# Fitting a minibinder to FabZ

The binder covers a largely nonpolar patch of loops and helices, and the edge of a neighbouring β-strand, on Clostridioides difficile FabZ, the 3-hydroxyacyl-[acyl-carrier-protein] dehydratase of fatty acid synthesis. Every structure and binding outcome here comes from computation rather than experiment.

Target sequence: MLNIDEIKKLIPHRYPFLLVDKITELEVGKRAVGIKNVTVNEPFFQGHFPEYPLMPGVLIVEALAQVCGVAMMSVEENKGKLGVFAGIDKVRIKREVRPGDTLTMEVEMTTLRKNIAKADAKAYVGEELVCKGELMFALVEK

Starting binder, 64 residues: SNGLEITPEEAREIVEMVREYAKREGKEFEVVKIRLGNYLLIFPIVYDPEEDTQKIYRPVRKLN

The predicted pose of the binder on its target:
């Protein structure tokens, strides 16, 4: 369980880039579940779209990456390393996300090879799957 | 922060690298731009028409 103050100690993202309000489940280095409340006042709704507020799918992906970053940066062995988010592959966007929705974001580490880490990522609104894909990170020494 | 601010030229170079990768793989390239405060987030995207999936790369951030 991590509140926003604890999240900010693990990842460098700040307003308006920080897209995770809370971590509700954490298995260090293995799995995390995070929450983002999507409100009418999100800065990305200014241009997307004035007549129809719709959370960009690319920002749902960014939020998933931040949840994974928390899981990775909570590992003691990763102290002194940087987890560089490279991208998300095999992405499918299944449902619109609009003001009033709460994203539940699940990530689970699946692969560790040399300097590459991968995780399965899924975002939900209630029980509806809205986004899934495979996150990819490079682990580099400072 | 791990998020480095980059120049417009550096942003173009990163986007061009992804575009060249897509061309080599025979896949489709696009860019999505999202305004977020004083920044513009630029997402390079490679679409695989055979799998009907997207690869969305780490966004680059530049100051507007």
């Amino acid at each position: 369980m991590l509140n926003i103050d604890e999240i900010k100690k693990l990842i460098p993202h700040r307003y308006p880039f920080l897209l995770v309000d809370k971590i509700t489940e954490l298995e260090v280095g293995k799995r995390a579940v995070g929450i983002k409340n999507v409100t009418v006042n999100e800065p990305f709704f200014q241009g997307h779209f004035p007549e129809y507020p719709l959370m960009p799918g690319v920002l749902i992906v960014e939020a998933l990456a931040q949840v994974c970053g928390v899981a990775m940066m909570s590992v003691e062995e990763n102290k002194g390393k940087l987890g560089v988010f490279a991208g998300i592959d095999k992405v499918r966007i299944k449902r619109e996300v609009r003001p009033g929705d709460t994203l539940t974001m699940e990530v689970e580490m699946t692969t560790l090879r040399k300097n590459i880490a991968k995780a399965d990522a899924k975002a939900y609104v209630g029980e509806e799957l809205v986004c899934k894909g495979e996150l990819m990170f490079a682990l580099v020494e400072k | 922060s791990n998020g480095l601010e980059i120049t417009p030229e550096e942003a173009r170079e990163i986007v061009e690298m992804v575009r060249e990768y897509a061309k080599r793989e025979g896949k489709e390239f696009e860019v999505v731009k999202i305004r977020l405060g004083n920044y513009l987030l630029i997402f390079p995207i490679v679409y695989d028409p055979e799998e009907d999936t997207q690869k969305i790369y780490r966004p680059v951030r530049k100051l507007n």

Each variant is built on the current lead, the best design so far, and compared with it. Changes carry forward only when a variant takes the lead.

## The central patch and the strand edge

Q: Would you expect I34L with Y57R to destabilise the complex?

A: Yes, the prediction is a large destabilisation. Binder I34, in strand 1, rests against target P56, V58 and L59, while binder loop residue Y57 grazes target A86 and G87. The variant cannot be placed reliably on the target, so its contacts are unknown. Leucine's different branching, the new charge, or both could be responsible.

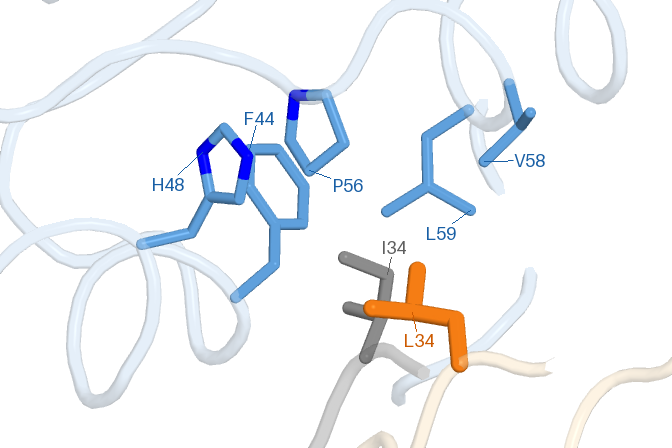
I34L beside target F44, H48, P56, V58 and L59, with the old side chain gray, the new one orange and target residues blue. Throughout, dashed lines are the polar contacts of just the one model drawn; the description keeps to bonds found in a majority of the models.

Q: Does the variant with E30R and Q54M bind less or more avidly than the current lead?

A: More avidly, by prediction, and it takes the lead. Binder position 30, in strand 1, has no lasting contact either way. In strand 3, M54 keeps glutamine's backbone hydrogen bonds to target K90 and V91 and adds packing against V91, although binder R58 loses its backbone bond to target A86. Methionine plausibly suits the nonpolar valine, but its effect is not isolated.

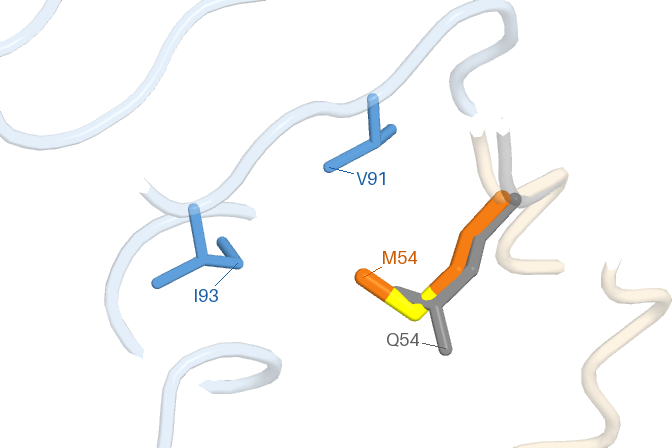
Q54M beside target V91 and I93.

## The binder's N-terminal loop

Q: Is binding impaired by S1N?

A: No, predicted binding is preserved, and the lead stands. Binder S1 has a backbone hydrogen bond to target H13, whereas asparagine makes no lasting contact. The bond between binder R58 and target A86 returns, perhaps offsetting the loss.

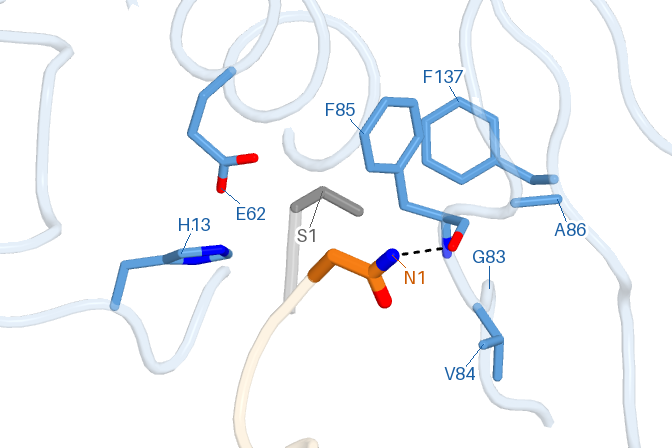
S1N with target H13, E62, F85 and A86 among the residues drawn.

Q: If you tried G3D, what outcome would you anticipate?

A: Essentially no change in modelled binding. Binder G3 brushes target P12, while aspartate sits near the like charge of target E62. Any repulsion may be mild, or balanced by binder R58 again bonding to target A86.

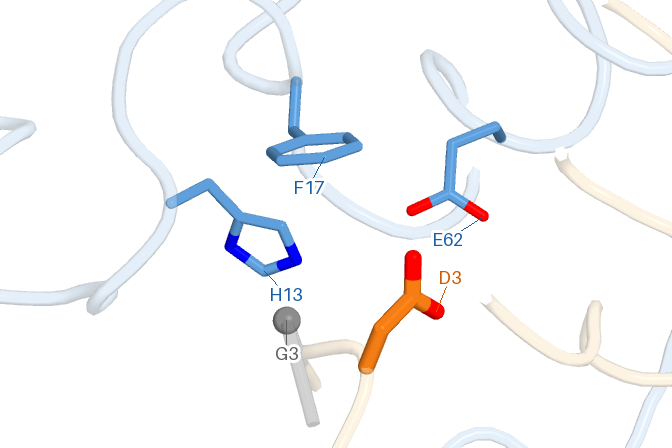
G3D near target H13, F17 and E62.

## The binder's sheet and its surroundings

Q: After V32L and Y39F, does binding go down?

A: Yes, predicted binding goes down. Binder position 32, in strand 1, meets target V58 with either side chain. In strand 2, Y39 has no stable contact in this lead, while F39 lies against target P16 and F17. That added packing does not explain the decline, and neither change can be blamed alone.

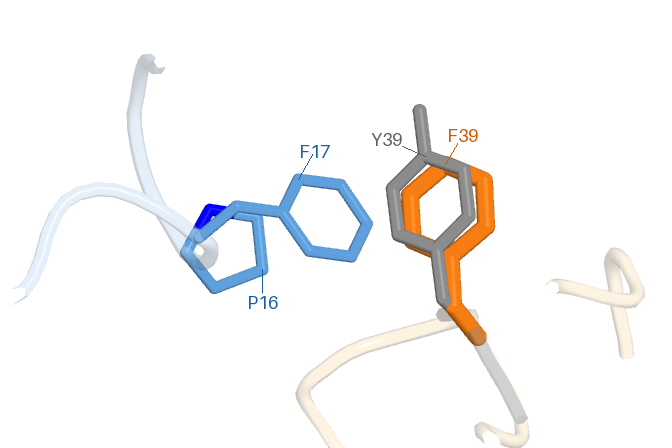
Y39F beside target P16 and F17.

Q: Up, down or flat: binding after M54I and R58Q?

A: Down, as computed. Binder I54 keeps the backbone bonds to target K90 and V91 but loses methionine's packing on V91. Binder loop position 58 still touches target F85, while binder E51 and T53 both let go of target R92. The shorter, branched isoleucine may fit less well, though losing arginine's charge could also matter.

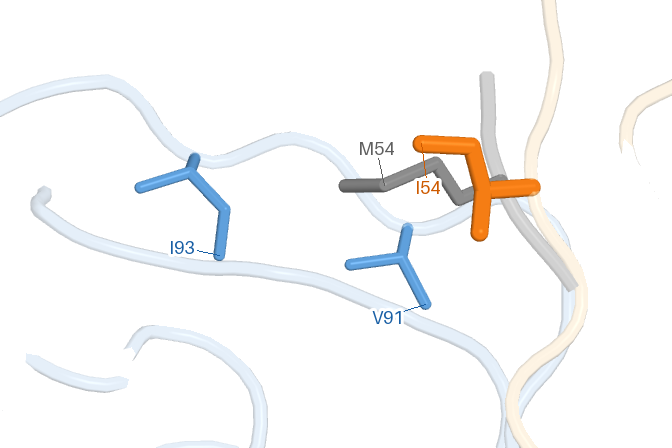
M54I beside target V91 and I93.

Q: Would you expect L36H with Y57R to destabilise the complex?

A: Yes, it is likely to be severely destabilised. Binder L36, in strand 1, nestles among target P16, F17, P43 and F44, and Y57 skims target A86 and G87. No dependable bound arrangement emerges for the variant. Polar histidine may suit that greasy cluster poorly, but Y57R also appears in the earlier collapse and could account for both.

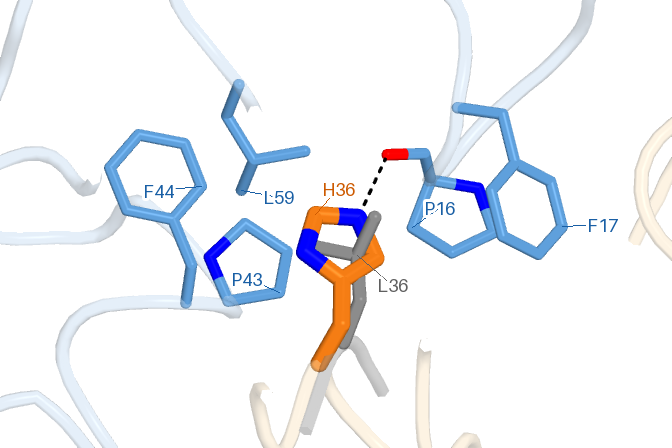
L36H among target P16, F17, P43, F44 and L59.

## The rim and beyond

Q: Does the variant with I6E and Y47D bind less or more avidly than the current lead?

A: More avidly in the model, so both changes carry forward. Neither binder position 6, in a loop, nor 47, in strand 2, holds a target contact before or after. Binder R58 regains its backbone bond to target A86, but that also happens in variants that bring no gain. The contacts leave the benefit of these acidic side chains unexplained.

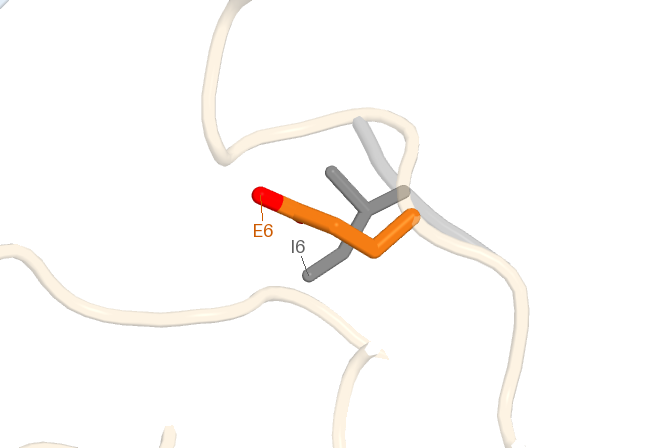
I6E, with no target residue close enough to draw.

Q: Is binding impaired by P59V?

A: Not at all; predicted binding is enhanced, and this variant becomes the lead. Binder P59, in strand 4, lightly touches target E62 and F85, while valine has no persistent contact. Elsewhere, binder L4 gains target P12 and H13, and binder M54 reaches target I93. Binder L36, R58 and R61 lose their links to target P16, A86 and F17, respectively. Valine suits a strand better than proline does, so it may let the binder settle differently.

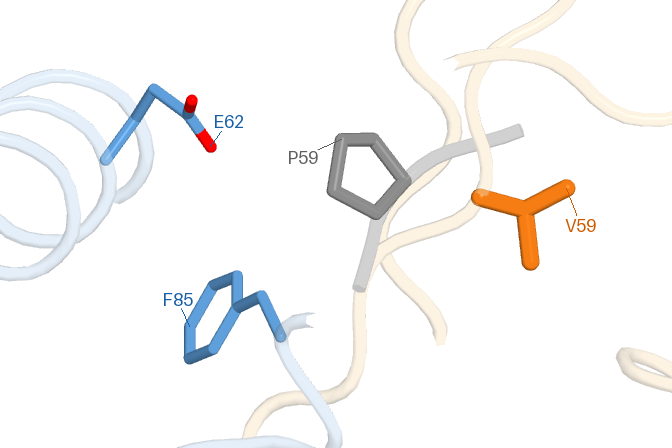
P59V near target E62 and F85.

Q: What would you anticipate from P8E?

A: Essentially no change in predicted binding. Binder position 8, in helix 1, engages the target as neither proline nor glutamate, which probably explains the tolerance.

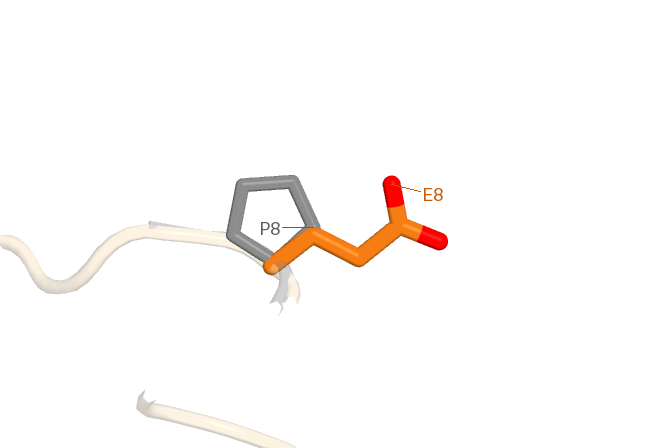
P8E, with no target residue near enough to show.

## Around target R92

Q: After T53I, does binding go down?

A: Yes, it is predicted to fall. In binder strand 3, both side chains lie against target K90 and R92, so the contacts offer no clear cause. Small, polar threonine may suit these charged neighbours better than isoleucine.

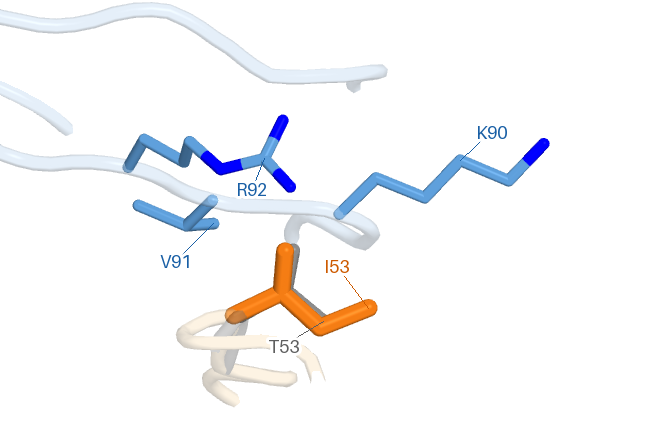
T53I beside target K90, V91 and R92.

Q: Up, down or flat: binding after P8E with D52Q?

A: Flat, by prediction. Binder position 8 remains unengaged. In strand 3, binder D52 only grazes target V91 and R92, whereas Q52 makes a backbone hydrogen bond to R92, with no evident benefit.

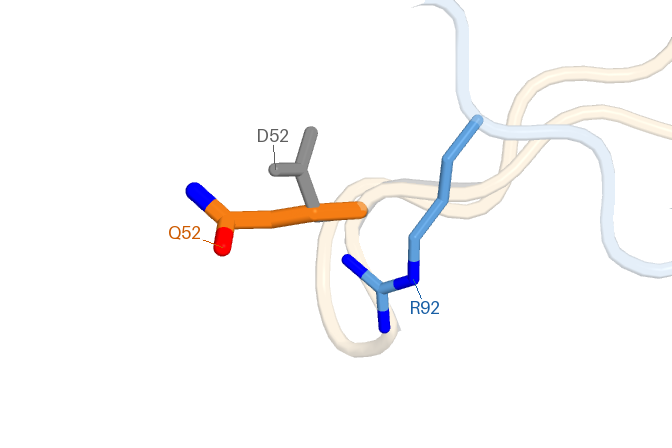
D52Q beside target R92.

Q: Would you expect K33L with D52Q to destabilise the complex?

A: No, modelled stability stays about the same. Binder position 33, in strand 1, has no regular target partner as lysine or leucine. Binder Q52 again replaces a glancing contact with a backbone bond to target R92, and the lead stands.

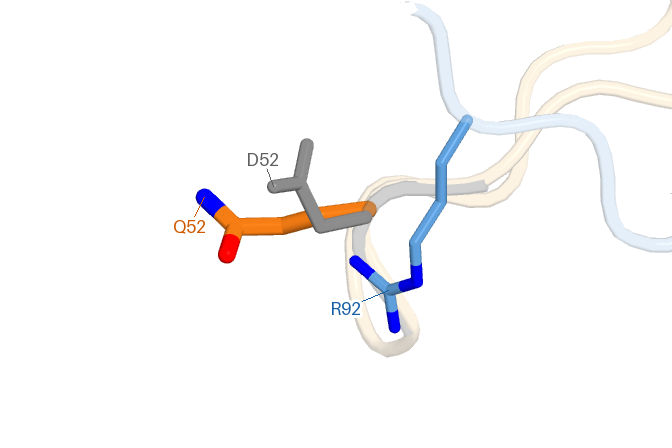
D52Q next to target R92.

## The sheet and the helix

Q: Does the F43M variant bind less or more avidly than the current lead?

A: Less avidly, according to the prediction. Binder F43, in strand 2, spans target V58 and L59, while methionine reaches only V58. The broad, rigid ring probably covers this nonpolar pair better than a flexible chain.

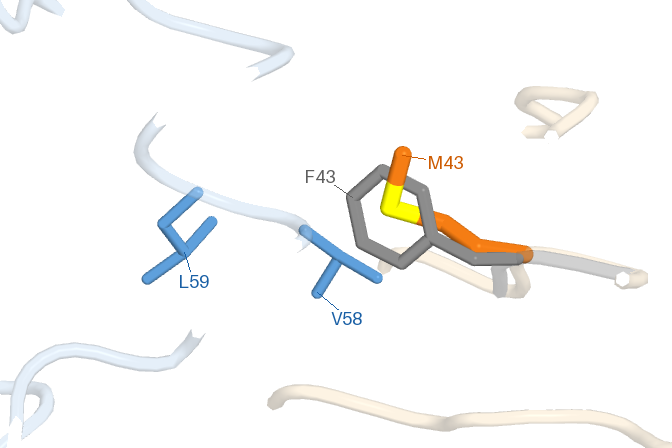
F43M beside target V58 and L59.

Q: Is binding impaired by D52Q alone?

A: No, it is expected to be preserved. Both binder side chains merely brush target V91 and R92 here. The backbone bond seen in the paired variants is absent, suggesting that it is marginal.

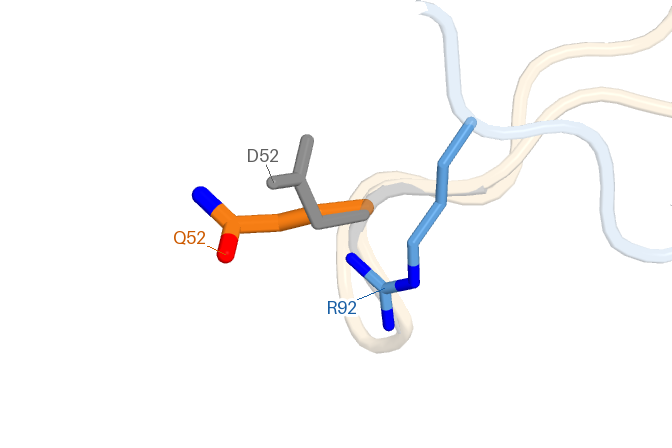
D52Q near target R92.

Q: If you tried R24K, what would you anticipate?

A: Essentially no change in computed binding. Binder position 24, in helix 1, keeps its positive charge and has no sustained target contact either way.

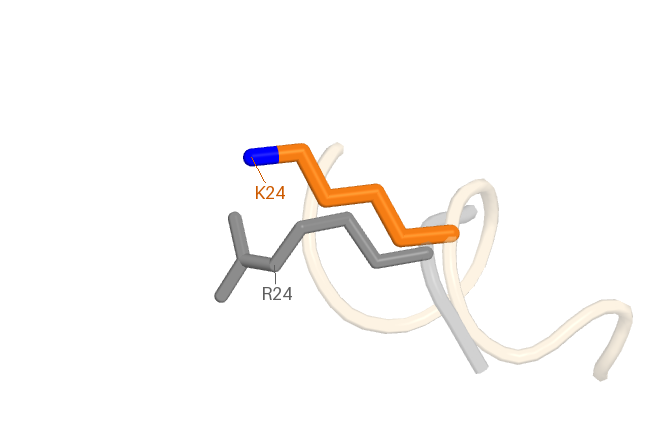
R24K, with no target residue within drawing range.

## The whole interface

The best design carries I6E, E30R, Y47D, Q54M and P59V. It is predicted to bind far better than the starting binder, with a confidently modelled interface.

Final sequence: SNGLEETPEEAREIVEMVREYAKREGKEFRVVKIRLGNYLLIFPIVDDPEEDTMKIYRVVRKLN

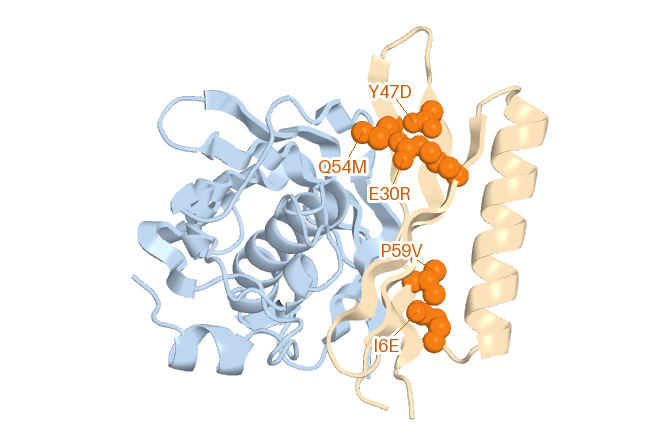
The final complex, with the target pale blue, the binder pale orange and side chains that differ from the start as orange spheres.

The predictions favor a nonpolar sheet face. Binder V32, I34, F43 and I56 gather around target V58, with phenylalanine preferred to methionine at 43. Binder L4, L36, Y39, L41 and V60 surround target F17, and L36 also reaches target P43 and F44.

They also favor backbone pairing along the target's strand edge, from binder M54 to target K90 and V91 and from binder I56 to target I88. A long nonpolar side chain appears to suit binder position 54, though it never changes alone. Polar binder residues meet the charged rim: T53 lies against target K90 and R92, E51 makes a backbone bond to R92, and R58 forms a salt bridge with target E62. Away from direct contact, valine is preferred to proline at binder position 59, and E6 and D47 help as a pair.

The predictions argue against T53I, F43M, V32L with Y39F, and M54I with R58Q. They argue most strongly against combining Y57R with either I34L or L36H.